# Changing a nanobody against an ORF6C domain-containing protein

The target is an ORF6C domain-containing protein from Planococcaceae, possibly a single domain of it.

Target sequence: MLPLQLRLRKAVSTRVYEMTDDPDARQVYFRLLYAALKRRYHVRSYREIKQSQLQDALRFIENWRGGYYE

Starting nanobody, numbered sequentially: EVQLVESGGGLVQPGGSLRLSCAASGRTSSTKFMAWFRQAPGQEREFVAGIFLKSGLILYADSVRGRFTNSRDNSKNTLYLQMNSLRAEDTAVYYCAAENLKSDDYDDFTSGIDYWGQGTLVTVSS

Here is the predicted structure of the unmutated complex.
Amino acid sequence: MLPLQLRLRKAVSTRVYEMTDDPDARQVYFRLLYAALKRRYHVRSYREIKQSQLQDALRFIENWRGGYYE
Amino acid sequence: EVQLVESGGGLVQPGGSLRLSCAASGRTSSTKFMAWFRQAPGQEREFVAGIFLKSGLILYADSVRGRFTNSRDNSKNTLYLQMNSLRAEDTAVYYCAAENLKSDDYDDFTSGIDYWGQGTLVTVSS
Repeated sequence: MLPLQLRLRKAVSTRVYEMTDDPDARQVYFRLLYAALKRRYHVRSYREIKQSQLQDALRFIENWRGGYYE
Repeated sequence: EVQLVESGGGLVQPGGSLRLSCAASGRTSSTKFMAWFRQAPGQEREFVAGIFLKSGLILYADSVRGRFTNSRDNSKNTLYLQMNSLRAEDTAVYYCAAENLKSDDYDDFTSGIDYWGQGTLVTVSS
């Protein structure tokens, strides 16, 4: 796994664990946040997010409120 | 094995309402999460609303929050989606989905779903 991808995964995990203590809700929040990332960057996987997009992606994750963006 | 059967789709004018139903049958005891997804032509399936069967917690996509209400009849194993203030962009095939939340592939929401219904068409047009 590339260092960029590891930073994104850690950021997502940190945010989801901040939002809920329920393990079942965490699984769904993970999926929703990854879906939001894919929509924001028009990619089919978070693994396609580029280094040049990293700082914007980290800010987006930190401010994500659990909704599903279109 | 779980069977999901959607009903209630149809043609409706903008601003109108529809109520979708999803009847679940079979061996549903391991199911933890039920949800509605939708797919417009040329689009991927997208999450609409979901409910955690144990806690009763309900989640909505931002695009439908405040207009759609997800609910469940505990005695009938039936999931409902009340859709109000419908817009043309809500036109899609709506799918009921169920899963036991065992998948850890978070990058593909739909691949983790254990069971899908066949879908019900909602068309919002004047």

All structures and outcomes here are computed, not measured, with each change judged by how a structure prediction model rates the interface.

## Round 1: F33N+L57I+D108R

As far as binding the target goes, F33N+L57I+D108R is predicted to be detrimental. The variant cannot be placed on the target with confidence. In the starting design, binder F33 in CDR1 rests on target V28, while L57 in CDR2 and D108 in CDR3 only graze target A25 and K38. A polar asparagine may be a poor partner for valine, though the changes cannot be separated. The starting design remains the parent, the best design so far, on which each round builds.

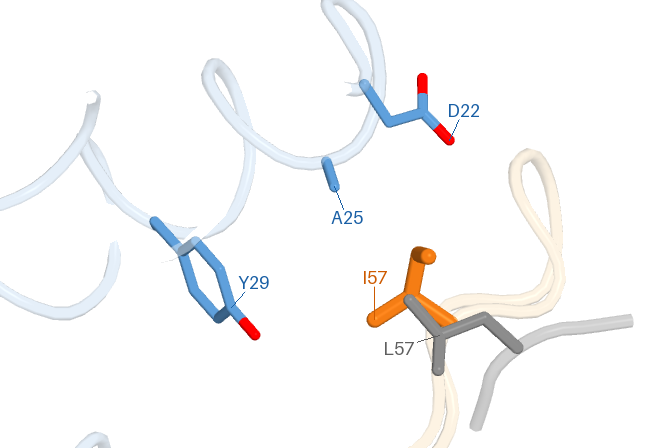
L57I near target D22, A25 and Y29, with the old side chain gray, the new one orange and target residues blue. In every panel, a dashed line is a polar contact in that particular model; the text goes by what most predictions agree on, which may be fewer bonds.

## Round 2: F52L+Y106L

If the binder undergoes F52L+Y106L, its complex with the target is expected to form more readily. In CDR2, L52 keeps the phenylalanine's contacts with target D24 and A25 but gives up V28. In CDR3, Y106 lay across target Q27, F30, R31 and Y34, whereas leucine retains just F30. Binder D107 shifts toward target Y34, losing hydrogen bonds to S45 and Y46, and binder Y60 gains a backbone hydrogen bond with target G67. The smaller side chains may let the loops settle better. This variant becomes the parent.

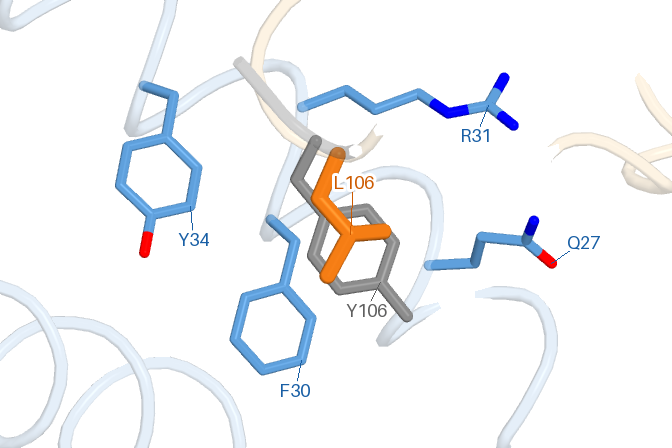
Y106L beside target Q27, F30, R31 and Y34.

## Round 3: F33L+D107E

Next to the parent, the F33L+D107E variant is predicted to bind the target better. Binder L33 covers target V28 as phenylalanine did. E107 keeps the aspartate's contact with target Y34 and salt bridge to R47, and adds Y46, plausibly through its extra methylene. Binder F109 also reaches V28, although S103 loses a backbone hydrogen bond to target R31. Both changes are carried forward.

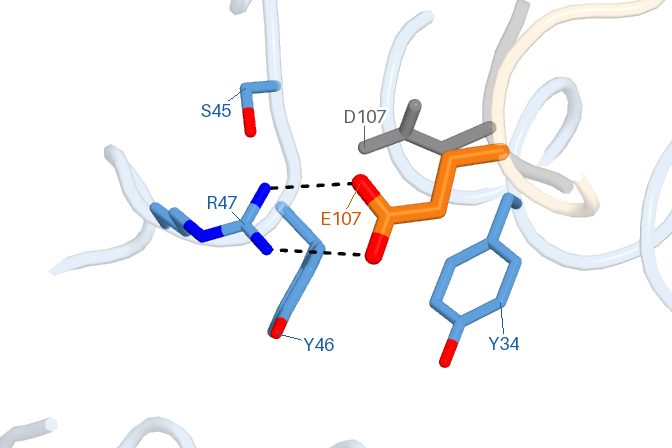
D107E among target Y34, S45, Y46 and R47.

## Round 4: L52W+L59P

For target binding, L52W+L59P is computed to be highly detrimental. No reliable arrangement of the complex emerges. The parent's L52 sits against target D24 and A25, and its L59, also in CDR2, nestles among V28, Y29, L32 and G67. Tryptophan may crowd the first site, while proline shortens the side chain and constrains the backbone at the second.

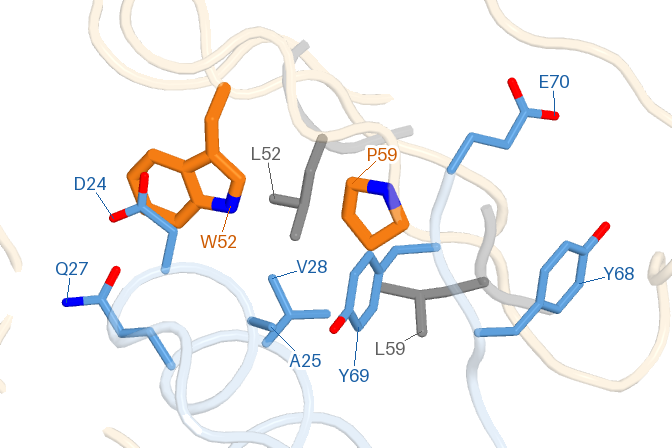
L52W and L59P with target D24, A25, V28 and Y68 to E70.

## Round 5: L52I+S103T+L106I

With L52I+S103T+L106I, the complex is predicted to form less readily. Binder I52 preserves the contacts with target D24 and A25, and T103 turns a glancing contact into a backbone hydrogen bond to R31. But L106, which by now meets target Q27 and F30 and shares a backbone hydrogen bond with R31, becomes an isoleucine that only brushes R31 and Y34. Branching next to the backbone may suit this part of CDR3 poorly. The parent stands.

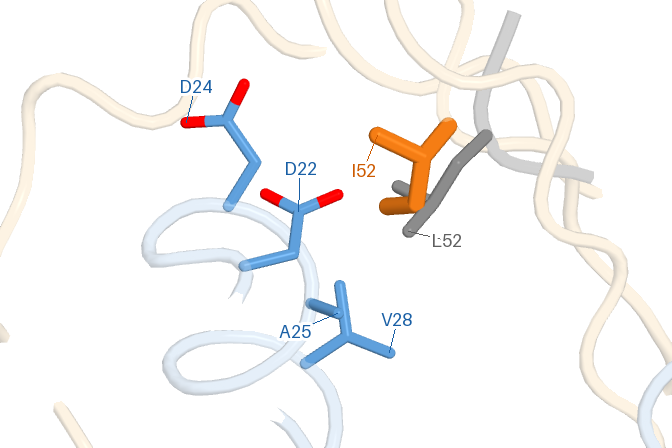
L52I beside target D22, D24, A25 and V28.

## Round 6: L57R+G112A

Compared with the parent, the L57R+G112A variant is expected to bind about equally well. Binder L57 only skims target A25 and Y29, whereas arginine forms a salt bridge with D22. A112, in CDR3, adds a faint touch on target R31. Meanwhile binder K32 loses its salt bridge to target D24 and L59 leaves G67, so gains and losses may cancel. Neither change is adopted in this round.

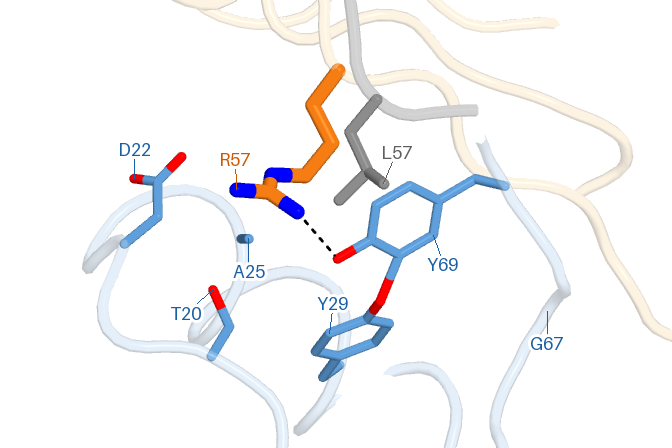
L57R near target D22, A25, Y29 and Y69.

## Round 7: S103L+D108N+F109Y

In predicted binding, S103L+D108N+F109Y is strongly detrimental. Binder positions 103 and 108 have little contact before or after. F109, however, lies against target V28, R31 and L32, and tyrosine manages only a light touch on R31. A likely explanation is that its hydroxyl fits badly against a largely nonpolar patch.

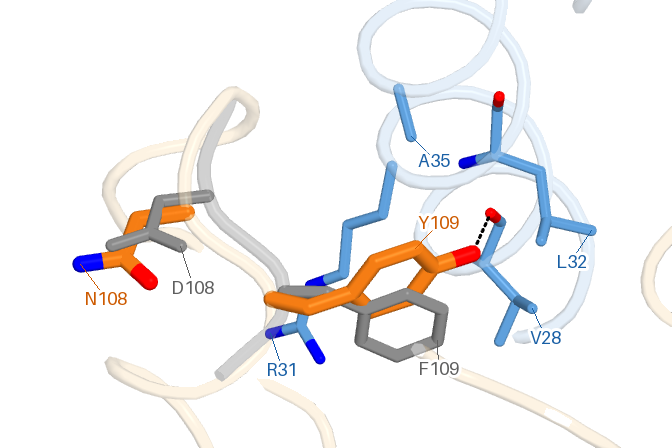
F109Y and D108N with target V28, R31, L32 and A35.

## Round 8: I58P+L59A+D105E

Given I58P+L59A+D105E, the modelled complex forms less readily. Binder P58 loses isoleucine's slight contact with target G67 and Y69, and A59 scarcely reaches V28 and L32, leaving leucine's site underfilled. In CDR3, E105 gains a salt bridge to target R9 and a contact with F30, but binder L106 lets go of Q27 and F30, and F109 of V28. The new charge pair apparently cannot repay the lost packing.

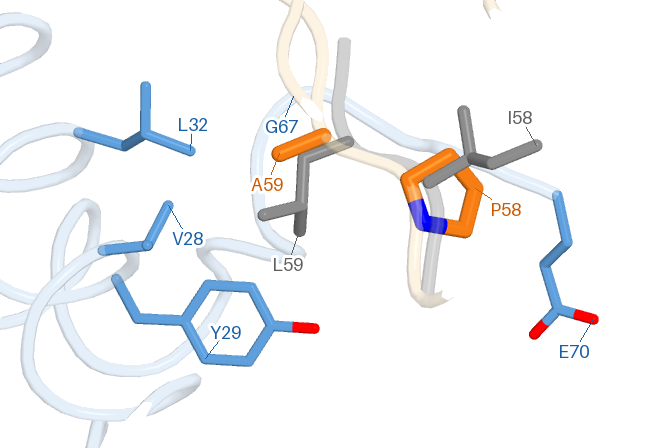
L59A and I58P near target V28, Y29, L32, G67 and E70.

## Round 9: L33R+L101S

Beside the parent, the L33R+L101S variant is predicted to bind far worse. Its position on the target is uncertain. Both original leucines contact target V28, and L101, in CDR3, also meets D24 and makes a backbone hydrogen bond to Q27. Charged and polar replacements probably strip V28 of its hydrophobic cover, echoing the concern over F33N.

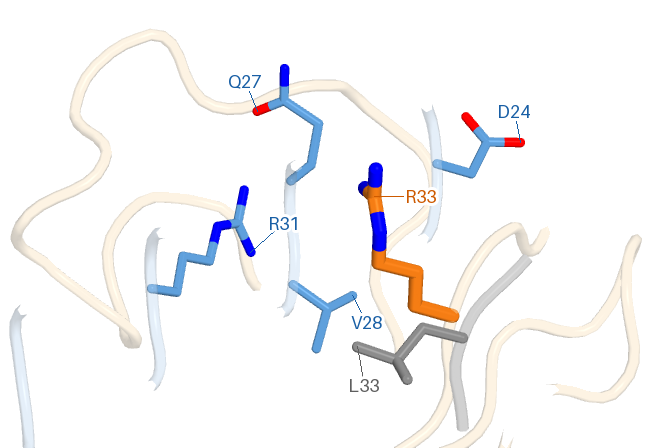
L33R with target D24, Q27, V28 and R31.

## Round 10: L101H+E107V

Where binding is concerned, L101H+E107V is expected to be detrimental. Binder H101 holds none of leucine's contacts with target D24, Q27 and V28. V107 still leans on target Y34 and Y46 but, lacking a charge, cannot pair with R47. The salt bridge from binder framework residue E46 to target R39 also disappears. Either change could account for the decline.

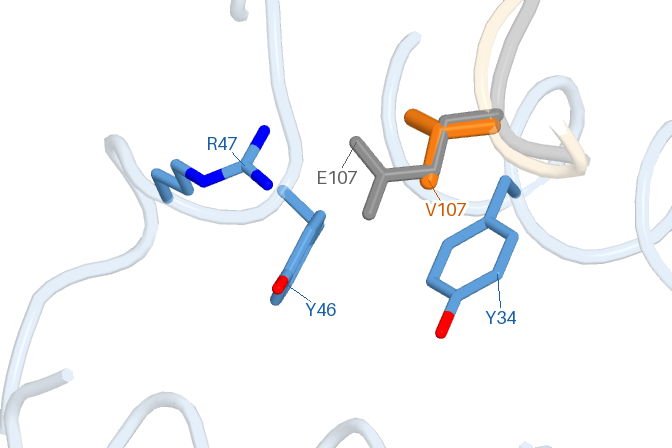
E107V beside target Y34, Y46 and R47.

## Round 11: L101D+D108R+F109H

After L101D+D108R+F109H, the complex is predicted to form much less readily. None of the new binder side chains keeps a lasting hold on the target. D108 had little to lose, but L101 and F109 both covered target V28, with F109 extending to R31 and L32. Polar groups seem ill suited here, and an aspartate near target D24 may also be repelled.

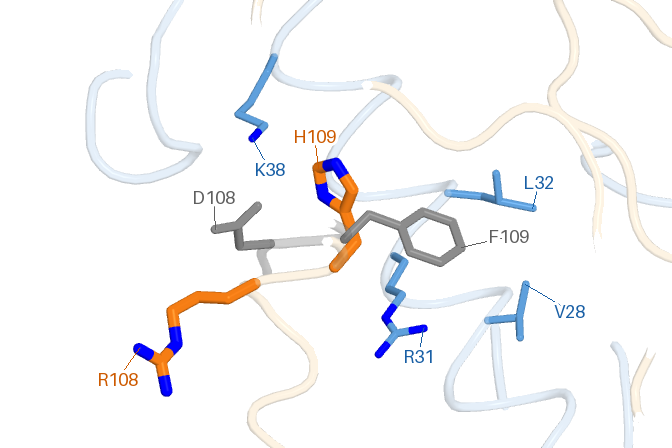
F109H and D108R with target V28, R31, L32 and K38.

## Round 12: K32Y+L59H

Relative to the parent, the K32Y+L59H variant binds far worse in the prediction. The model finds no dependable docking. Tyrosine cannot reproduce the salt bridge from binder K32 to target D24, and histidine puts a polar ring where L59 met target V28, Y29 and L32. Earlier setbacks involving position 59 cast suspicion on the histidine without isolating it.

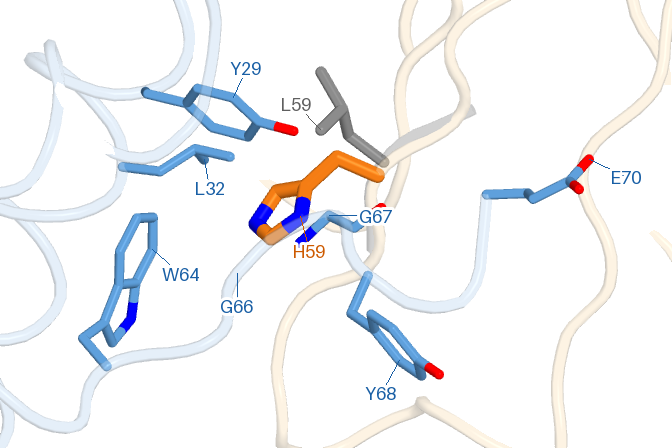
L59H, laid onto the parent's pose, near target Y29, L32, G67 and Y68.

## Round 13: L52R+L59T

For binding, L52R+L59T is modelled as severely detrimental. Again the binder has no well-defined placement. Although target D22 and D24 are nearby, arginine may be too long for the spot that binder L52 fills against D24 and A25. Threonine is shorter and more polar than L59, and probably covers target V28 and Y29 poorly.

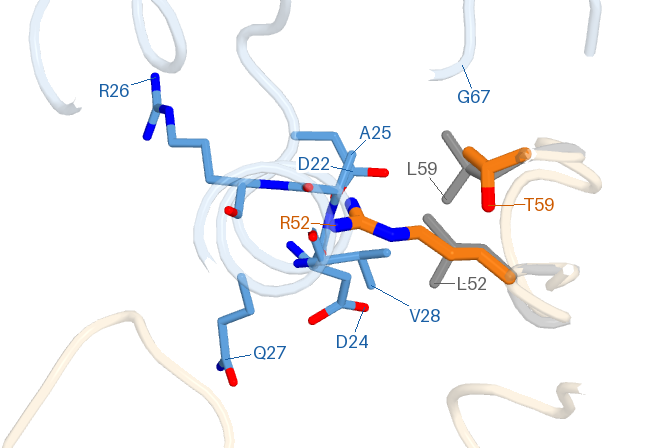
L59T and L52R, laid onto the parent's pose, near target D22, D24, A25, V28 and G67.

## Round 14: D105N+F109I

If the binder takes on D105N+F109I, the complex is expected to form about as readily. Binder N105 grazes target R31 just as aspartate did. I109 loses V28 but stays against R31 and L32, which tyrosine and histidine failed to do. This suggests that position 109 needs nonpolar bulk more than an aromatic ring. The parent is retained.

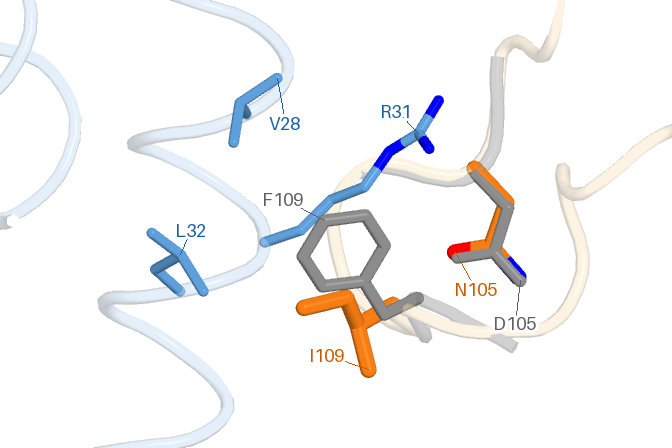
F109I and D105N beside target V28, R31 and L32.

## Round 15: K32W+K54R+G112A

Set against the parent, the K32W+K54R+G112A variant is predicted to bind better. Binder W32 trades lysine's salt bridge with target D24 for broad contact along D24, Q27 and V28. In CDR2, R54 pairs with D24, where K54 had no stable contact, and binder K102 does likewise. A112 just touches target R31, while binder L101 loses D24 and Q27. Tryptophan may cover the helix while other residues take over the charge pairing, though no change is isolated. All three enter the new parent.

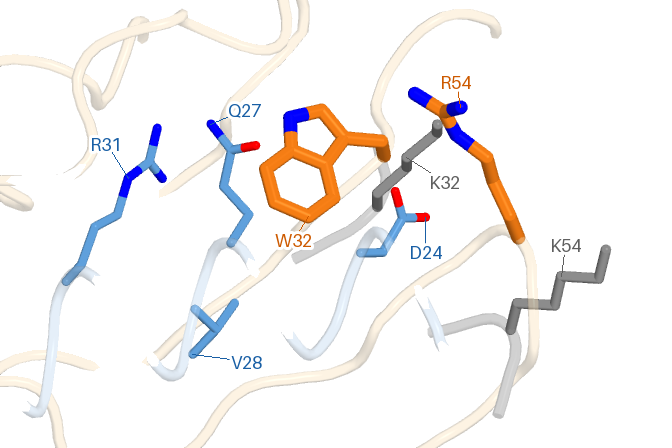
K32W and K54R with target D24, Q27, V28 and R31.

## Round 16: L52I+S55K

As for binding the target, L52I+S55K is predicted to be detrimental. Binder I52 again keeps target D24 and A25. In CDR2, K55 replaces serine's hydrogen bond to target D22 with salt bridges to D22 and D24, but binder L57 and K102 lose their packing against those same aspartates. The lysine may compete with its neighbors, or isoleucine may carry a cost that the contacts do not show.

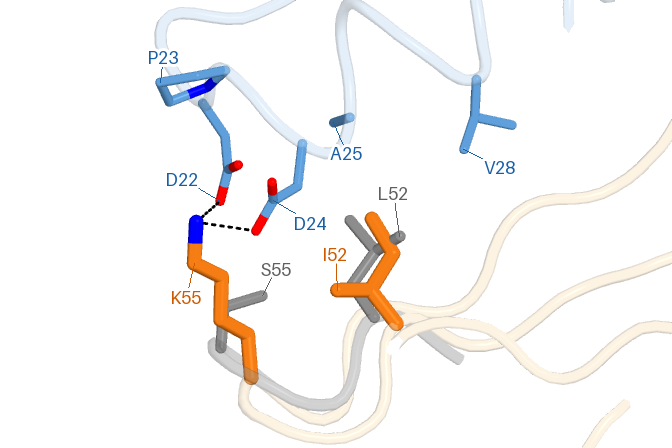
L52I and S55K near target D22, P23, D24, A25 and V28.

## Round 17: L57R+E99D

With L57R+E99D, the computed complex forms far less readily. Binder R57 exchanges leucine's present contacts with target D22 and Y69 for a salt bridge to D22. In CDR3, shortening E99 to aspartate breaks its salt bridge with target R31, and binder L106 loses its backbone hydrogen bond to R31 too. Since L57R was tolerated in round 6, albeit in another parent, E99D is the likelier cause.

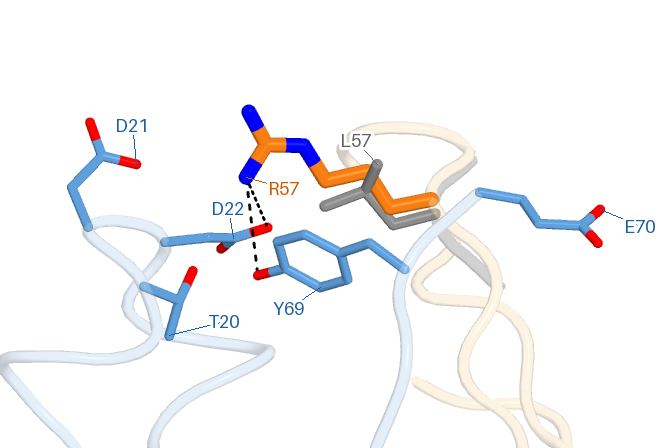
L57R beside target T20, D21, D22, Y69 and E70.

## Round 18: L57K+E99D

Next to the parent, the L57K+E99D variant is expected to bind far worse. Binder K57 also pairs with target D22, while D99 has no persistent contact. The backbone hydrogen bonds from binder L106 to target R31 and from E107 to K38 both vanish. The repeated pattern suggests that glutamate's reach to R31 helps hold CDR3 in place.

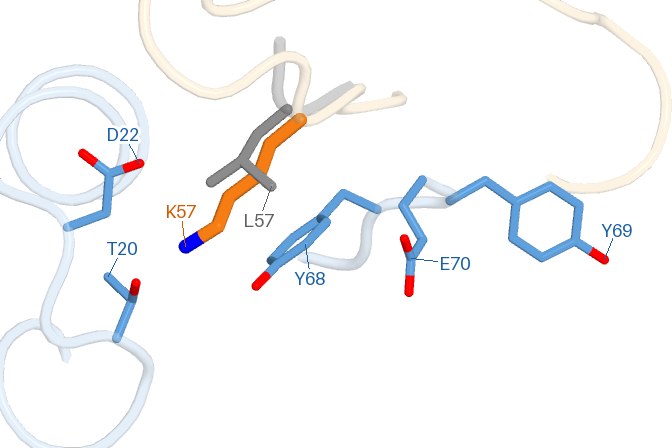
L57K beside target T20, D22, Y68, Y69 and E70.

## What the predictions favor

The best design is the round 15 variant, carrying K32W+L33 in CDR1 (the leucine from F33L), F52L+K54R in CDR2 and Y106L+D107E+G112A in CDR3. It is predicted to bind far better than the starting nanobody, with moderate confidence in the modelled interface.

Final sequence: EVQLVESGGGLVQPGGSLRLSCAASGRTSSTWLMAWFRQAPGQEREFVAGILLRSGLILYADSVRGRFTNSRDNSKNTLYLQMNSLRAEDTAVYYCAAENLKSDDLEDFTSAIDYWGQGTLVTVSS

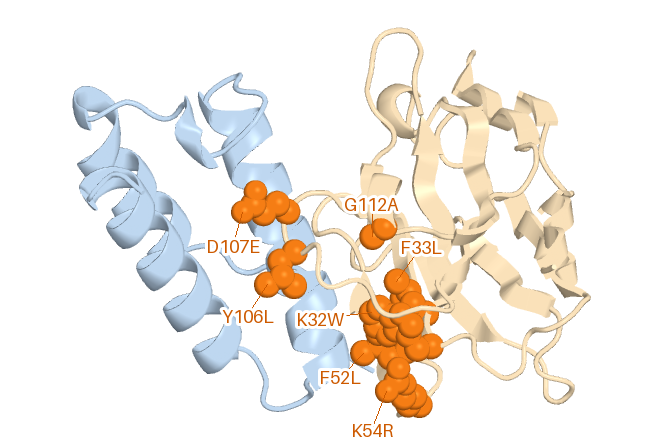
The final complex, with the target pale blue, the binder pale orange and side chains that differ from the start shown as orange spheres.

The predictions favor nonpolar cover for the target helix around V28, Y29 and L32, supplied by binder W32, L33, framework F47, L59 and F109, with isoleucine tolerated at 109. Leucine also suits binder position 52, against target D24 and A25, and 106, against Q27 and F30.

Around that core, the favored charges are those with enough reach: binder E99 for target R31, E107 for R47 while lying along Y34 and Y46, and R54 and K102 for D24.

Because changes came in groups, the cautions are inferences. Avoid polar or charged side chains at binder positions 33, 101 and 109, replacing L59, putting isoleucine at 52 or 106, and shortening E99. Further positive charge at 55 or 57 makes salt bridges to target D22, but brings no predicted gain in any variant tried.